# Reshaping a nanobody against stage V sporulation protein G

The starting design was a 124-residue nanobody modelled against stage V sporulation protein G from Heliobacteriaceae, with CDR3 running alongside a target strand and CDR2 resting against a helix. All structures and binding outcomes here were computed, and none was measured.

Target sequence: MQITDVQITRVQLDKIKAIASITLDDALIINGIKVIEGPEGLAVEMPRRKPFTEGIRYTAHPTNKEAWEYVTQTVIKAFRKMEYIEV

Starting nanobody: EVQLLESGGGLVQPGGSLRLSCAASGFTFSDYSMSWVRQAPGKGPEWVSGIYSNDGSTYYARSVEGRFTISRDNSKNTLYLQMNSLRAEDTAVYYCAKESYTPSGGIAYVKIHRGQGTLVTVSS

In silico complex, binder last:
Amino acid sequence: MQITDVQITRVQLDKIKAIASITLDDALIINGIKVIEGPEGLAVEMPRRKPFTEGIRYTAHPTNKEAWEYVTQTVIKAFRKMEYIEV
Amino acid sequence: EVQLLESGGGLVQPGGSLRLSCAASGFTFSDYSMSWVRQAPGKGPEWVSGIYSNDGSTYYARSVEGRFTISRDNSKNTLYLQMNSLRAEDTAVYYCAKESYTPSGGIAYVKIHRGQGTLVTVSS
């Protein structure tokens, strides 16, 4: 599984600092990934179902350590790169 | 226990060079992304550069791109930052940082471990 594209947009929604989309193997897009900034640092949240129902809260998420690290690093890299874009 | 010890800071004139080192212990160094973060007096922390464990790719803040080079030697558990063409605005405490990602459900929290830092002063 390869992330072949990342799109990220800065937002002004309280603790949510950016919304990202990733493209897997040039074939599947996951939308609605959030970069969240809290008092203890950054977090990456996979897209949520709304309203929450029993069982599965998220529409897509990594299933193993290596995939979690790959997705999270990729989104965080994109977020940090955009922090240095001036207006 | 994660331990990171930065060294190589000092006083340098504008246009000069320094090489920072970070000795790492308490974890499998090659498994983790590493970065340099700096904090200038009276300012918040700024990410300077990162090197990522999954593919070895490197990233740089715009303010240092072309002047700084991050590297790692996994056999020596050491992270480096080569800083060339130094400017007064590069004056800061430079921290070596280990990144880890802690998933809980559908959220991964970015955990940062930093050393004590090494002071770089660029004085005209």
């Amino acid at each position: 599984m390869q992330i072949t594209d990342v799109q990220i947009t800065r937002v002004q929604l309280d603790k949510i600092k950016a919304i990202a989309s990733i493209t897997l193997d040039d074939a599947l897009i996951i939308n609605g990934i959030k970069v969240i900034e809290g008092p203890e640092g950054l977090a990456v949240e996979m897209p949520r179902r709304k309203p929450f129902t029993e069982g599965i809260r998220y529409t897509a998420h990594p299933t193993n350590k290596e995939a979690w690290e790959y997705v999270t690093q990729t989104v965080i890299k994109a977020f940090r790169k955009m922090e240095y874009i001036e207006v | 226990e994660v331990q990171l010890l930065e060294s190589g800071g000092g006083l340098v004139q504008p246009g000069g060079s320094l090489r920072l080192s970070c000795a790492a212990s308490g974890f499998t160094f090659s498994d983790y992304s590493m970065s340099w973060v700096r904090q200038a007096p009276g300012k918040g922390p700024e990410w300077v550069s990162g090197i990522y464990s999954n593919d070895g790719s490197t990233y740089y803040a715009r303010s240092v791109e072309g002047r700084f080079t991050i590297s790692r030697d996994n056999s020596k558990n050491t992270l480096y930052l080569q800083m060339n063409s130094l400017r007064a605005e590069d004056t800061a405490v430079y921290y070596c940082a280990k990144e880890s990602y802690t998933p809980s459900g559908g959220i991964a929290y970015v955990k940062i471990h930093r050393g004590q830092g090494t002071l770089v002063t660029v004085s005209s």

Numbering is sequential along each chain, not by an antibody scheme. In CDR3, Gly106, Ala108 and Val110 made backbone hydrogen bonds with target Met46, Val44 and Leu42, respectively. Along the helix, the binder's Ser33 hydrogen-bonded to target Gln73, while its Asp55 and Glu99 formed salt bridges with target Lys77 and Arg80.

## Pro103 to Val, Ile112 to Val

Carrying Pro103 to Val and Ile112 to Val in CDR3, the nanobody was predicted to bind better than the start and became the running best. Val103 lay against target Trp68 as proline had, while Val112 lost a glancing contact with target Arg80. These contacts do not explain the gain.

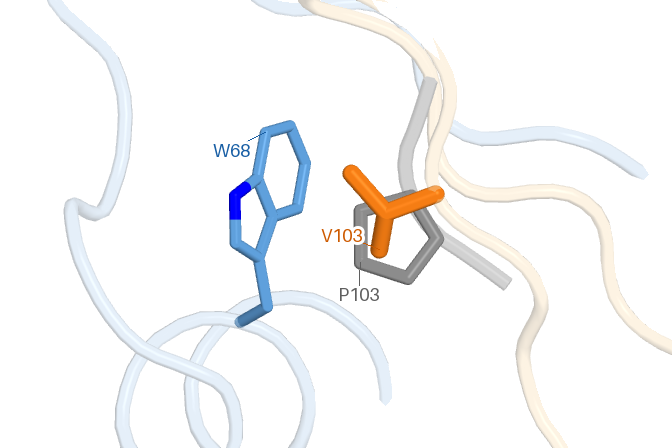
Pro103 to Val beside target Trp68, with the old side chain gray, the new one orange and the target blue. Throughout, dashed lines are the polar contacts of just the one model drawn; some don't hold up in repeat predictions, and the text doesn't count them.

## Ala108 to Ile, Tyr109 to Met, Val110 to Ile

The candidate with Ala108 to Ile, Tyr109 to Met and Val110 to Ile was computed to bind far less strongly than the running best. This CDR3 stretch had lined target Leu42 through Val44, with Ala108's methyl against target Trp68 and Thr72. The variant could not be placed reliably, perhaps because isoleucine crowded that spot.

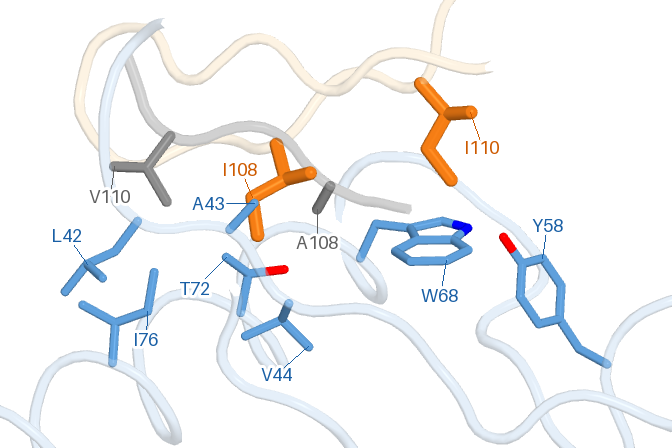
Ala108 to Ile and Val110 to Ile near target Leu42, Val44, Trp68 and Ile76.

## Tyr52 to Leu, Ala108 to Phe

After Tyr52 to Leu and Ala108 to Phe, the modelled interface was far less stable. CDR2 gave up an aromatic ring that had rested on target Gln73 and Lys77, while CDR3 acquired one where a methyl had fitted. No convincing complex emerged, and either swap could have been responsible.

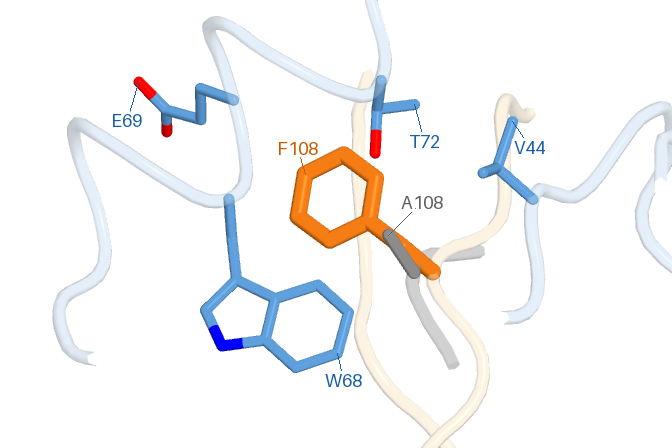
Ala108 to Phe among target Val44, Trp68, Glu69 and Thr72.

## Val103 to Pro, Ile107 to Thr, Val112 to Thr

Together, Val103 to Pro, Ile107 to Thr and Val112 to Thr impaired predicted binding. Pro103 still met target Trp68, Thr107 still met target Glu45, and Thr112 had no lasting partner. The unchanged contacts leave the cause open.

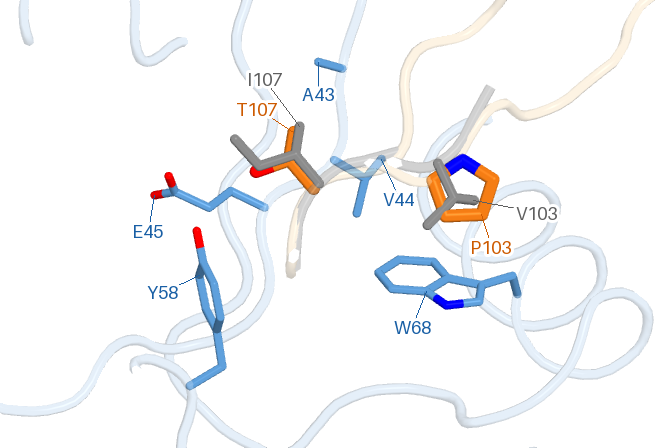
Ile107 to Thr and Val103 to Pro near target Glu45 and Trp68.

## Thr58 to Glu, Val103 to Trp, Ala108 to Ile

The computed outcome of Thr58 to Glu, Val103 to Trp and Ala108 to Ile was a greatly destabilized complex, with no dependable orientation. The binder's Thr58 had made no persistent contact, but the other two positions both adjoined target Trp68, so excess bulk there is a plausible cause.

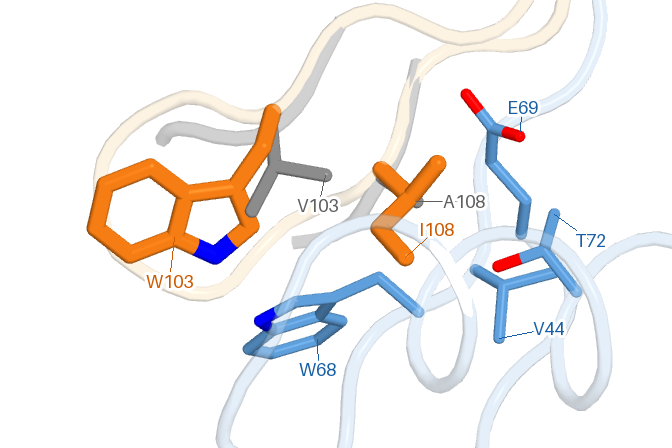
Ala108 to Ile and Val103 to Trp near target Val44, Trp68 and Thr72.

## Thr58 to Ile

With Thr58 to Ile alone, the nanobody was expected to bind like the running best, and the swap was not kept. Neither residue engaged the target from this CDR2 position. Hydrogen bonds appeared from the binder's Tyr52 to target Arg80, and from its Ser53 and Asn54 to target Gln73, without evident benefit.

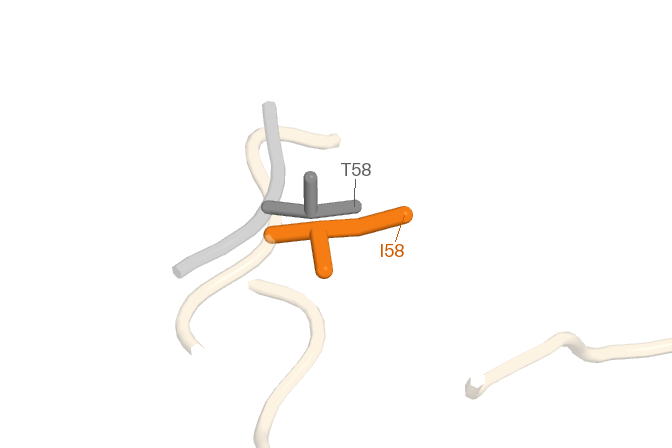
Thr58 to Ile, with no target residue near enough to draw.

## Val110 to Trp

The Val110 to Trp candidate bound far more weakly in the prediction and found no well-defined position. Valine had nestled against target Leu42 and Ile76, between strand and helix. An indole was probably too large to fit there while preserving the backbone pairing.

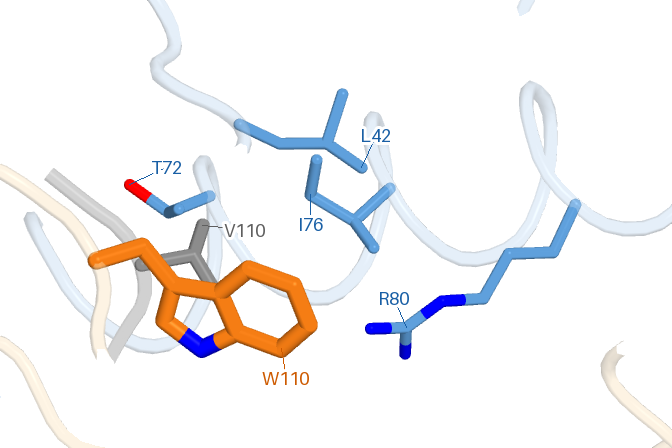
Val110 to Trp, laid onto the earlier design's pose, near target Leu42, Thr72, Ile76 and Arg80.

## Glu99 to Asp, Ala108 to Ile, Val110 to Asn

Following Glu99 to Asp, Ala108 to Ile and Val110 to Asn, the predicted interface was much less stable and its geometry uncertain. Each CDR3 swap was suspect: aspartate shortened the reach toward target Arg80, isoleucine added bulk beside target Trp68, and asparagine offered a polar amide to the target's hydrophobic Leu42 and Ile76.

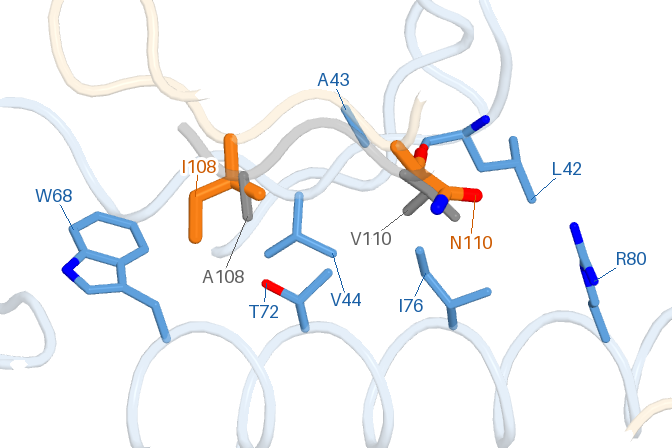
Ala108 to Ile and Val110 to Asn near target Leu42, Trp68 and Ile76.

## Tyr59 to Ile

Tyr59 to Ile made little difference to predicted binding and was left behind. In the running best, this CDR2 tyrosine lay against target Lys77 and Arg80. Isoleucine met target Arg80 and Lys81 instead, and the binder's Tyr52 gained a hydrogen bond to that arginine, apparently an even exchange.

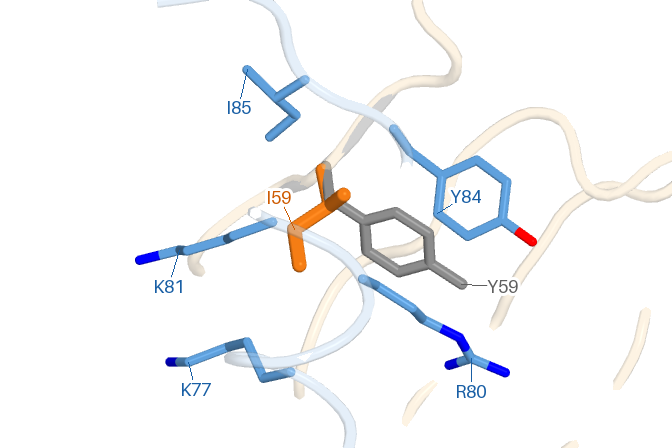
Tyr59 to Ile near target Lys77, Arg80 and Lys81, with the old binder laid onto the new pose.

## Val103 to Leu, Gly106 to Ile

Combining Val103 to Leu with Gly106 to Ile destabilized the modelled complex. Leu103 stayed against target Trp68. Ile106 kept the backbone bond to target Met46 and added packing against it and target Glu45, Arg48, Tyr58 and His61. The extra contacts do not account for the loss, though a branched residue may strain a backbone suited to glycine.

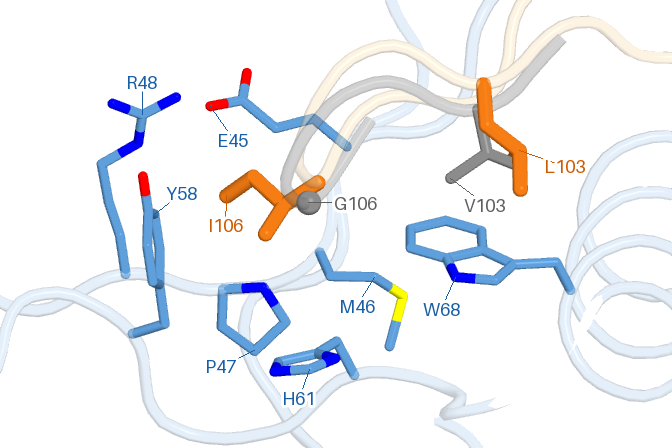
Gly106 to Ile and Val103 to Leu near target Met46, Arg48, His61 and Trp68.

## Gly105 to Met, Ile107 to Lys

Carrying Gly105 to Met and Ile107 to Lys, the nanobody was predicted to bind worse. Yet Met105 turned a faint contact with target Tyr58 into a backbone hydrogen bond, and Lys107 added a salt bridge with target Glu45. Losing glycine's flexibility or isoleucine's preference for strands may have outweighed both.

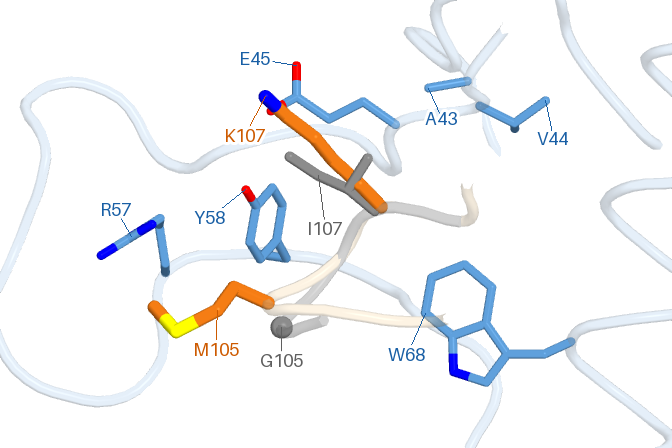
Ile107 to Lys and Gly105 to Met near target Glu45 and Tyr58.

## Asn54 to Val, Val110 to Leu, Lys111 to Gln

The candidate with Asn54 to Val, Val110 to Leu and Lys111 to Gln was computed to bind more strongly and became the running best. In CDR2, Asn54 had only grazed target Tyr70 and Gln73, whereas Val54 settled against that glutamine and hydrogen-bonded to it through the backbone.

Leu110 kept its backbone bond and packing with target Leu42 but left target Ile76, which the binder's Tyr101 picked up. Gln111, like the lysine, had no regular partner. Improved packing along the helix is plausible, but no single swap can take the credit.

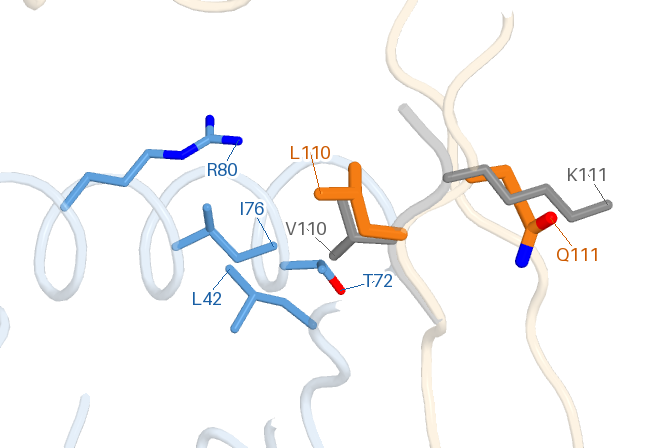
Val110 to Leu and Lys111 to Gln, with target Leu42, Thr72, Ile76 and Arg80.

## Asp55 to Arg

After Asp55 to Arg, the modelled interface was far less stable. The salt bridge to target Lys77 vanished, and arginine found no replacement, as one would expect with like charges. The binder's Val54 and Tyr101 also lost their packing against target Gln73 and Ile76, suggesting that the bridge helped seat the nanobody on the helix.

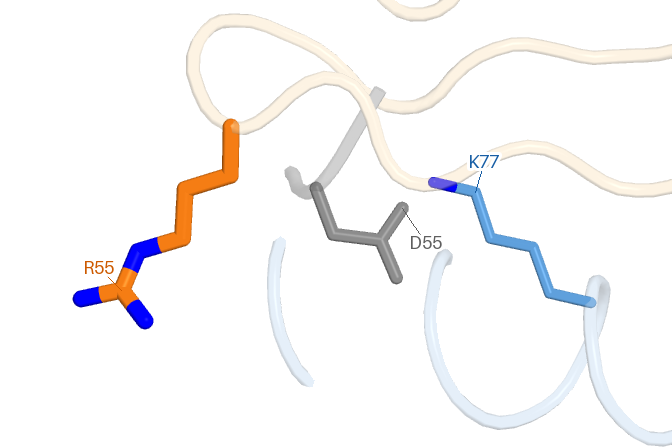
Asp55 to Arg beside target Lys77.

## Tyr59 to Glu, Tyr101 to Gly

Tyr59 to Glu with Tyr101 to Gly severely impaired predicted binding, leaving no trustworthy arrangement. The binder's Tyr59 had hydrogen-bonded to target Arg80 and leaned on it and target Tyr84, while its Tyr101 had covered target Thr72, Gln73 and Ile76. Removing both rings probably stripped too much packing from the helical face.

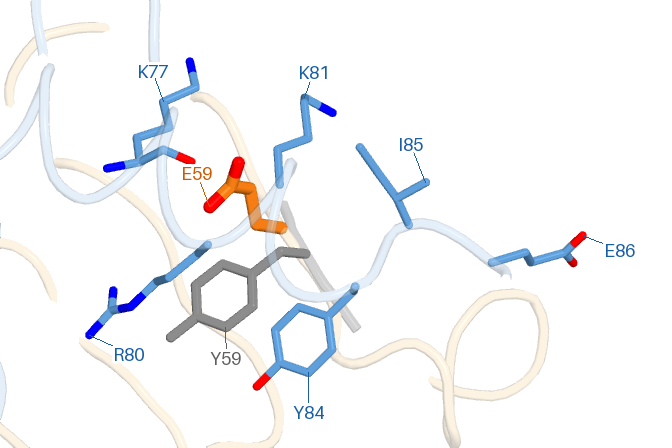
Tyr59 to Glu near target Arg80, Lys81 and Tyr84.

## Thr58 to Ile, revisited

This time, Thr58 to Ile stabilized the computed complex and was carried forward. Its surroundings had changed: in the current running best, Thr58 reached the target's terminal Val87, bonding to that residue's backbone through both main chain and side chain. Isoleucine kept the main-chain bond and replaced the other with hydrophobic packing, which probably explains why the swap now helped. The binder's Ser57 also gained a hydrogen bond to target Glu86, while its Tyr59 lost one to target Arg80.

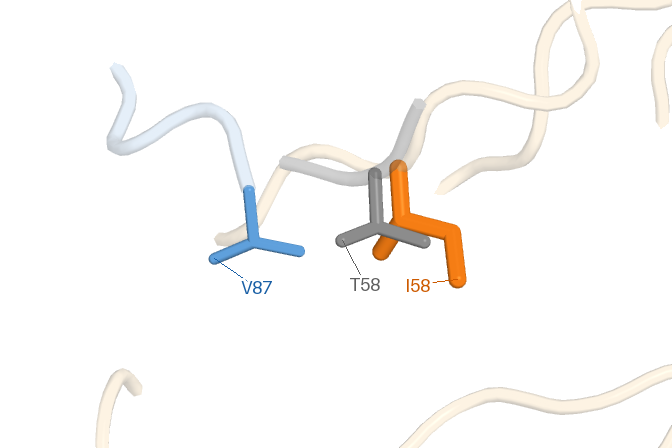
Thr58 to Ile beside target Val87.

## Ser33 to Arg, Gly106 to His

With Ser33 to Arg in CDR1 and Gly106 to His in CDR3, the nanobody was expected to bind far worse and could not be positioned with confidence. The original small residues had hydrogen-bonded to target Gln73 and Met46, respectively. Either larger replacement might have blocked that close approach.

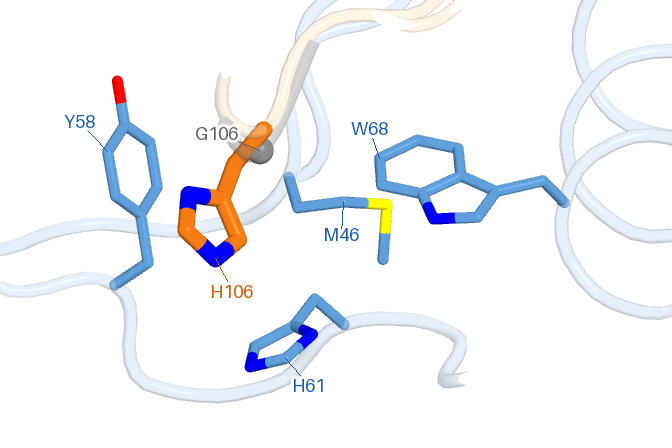
Gly106 to His among target Met46, Tyr58, His61 and Trp68.

## Gly105 to Leu

The Gly105 to Leu candidate showed much weaker predicted binding than the running best. Both residues merely brushed target Tyr58 and Trp68, so the contacts offer no explanation. CDR3 may need glycine's backbone freedom here, which would also fit the earlier loss involving methionine.

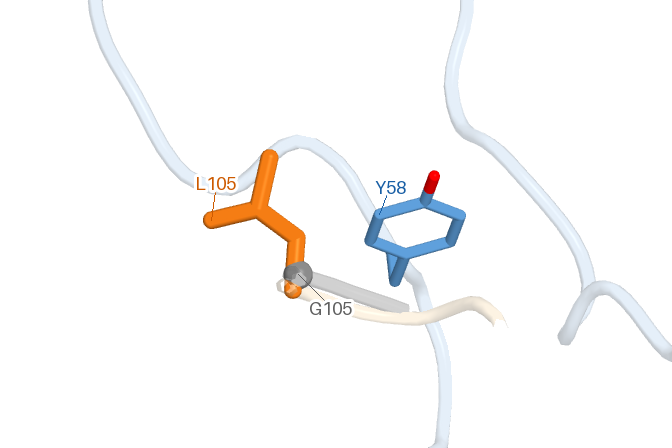
Gly105 to Leu beside target Tyr58.

## The final design and what the target wants

The best design overall carried Asn54 to Val, Thr58 to Ile, Pro103 to Val, Val110 to Leu, Lys111 to Gln and Ile112 to Val. It was predicted to bind far better than the start, with a confidently modelled interface.

Final nanobody: EVQLLESGGGLVQPGGSLRLSCAASGFTFSDYSMSWVRQAPGKGPEWVSGIYSVDGSIYYARSVEGRFTISRDNSKNTLYLQMNSLRAEDTAVYYCAKESYTVSGGIAYLQVHRGQGTLVTVSS

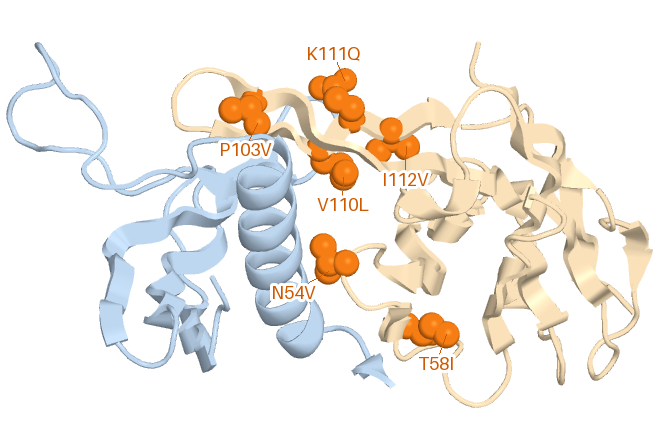
The whole final complex, with the target pale blue, the binder pale orange and side chains that differ from the start as orange spheres.

The predictions favor a CDR3 that pairs its backbone with the target strand through binder positions 106, 108 and 110. They favor glycine at 105 and a moderate aliphatic residue, valine or leucine, at 110. Gly106 and Ala108 also look best left small: every candidate enlarging either lost ground, although always alongside other swaps.

On the helical face, the favored designs kept acidic Asp55 and Glu99 opposite target Lys77 and Arg80, Ser33 bonded to target Gln73, and Tyr52 and Tyr101 as broad packing surfaces. Binder position 59 tolerated isoleucine earlier in the run. At the target's terminal strand, framework Tyr60 ended up paired with target Ile85, and isoleucine at binder position 58 helped once target Val87 was within reach.

The predictions argue against a positive charge at binder position 55, tryptophan at 110, and giving up the small CDR3 residues merely to add contacts.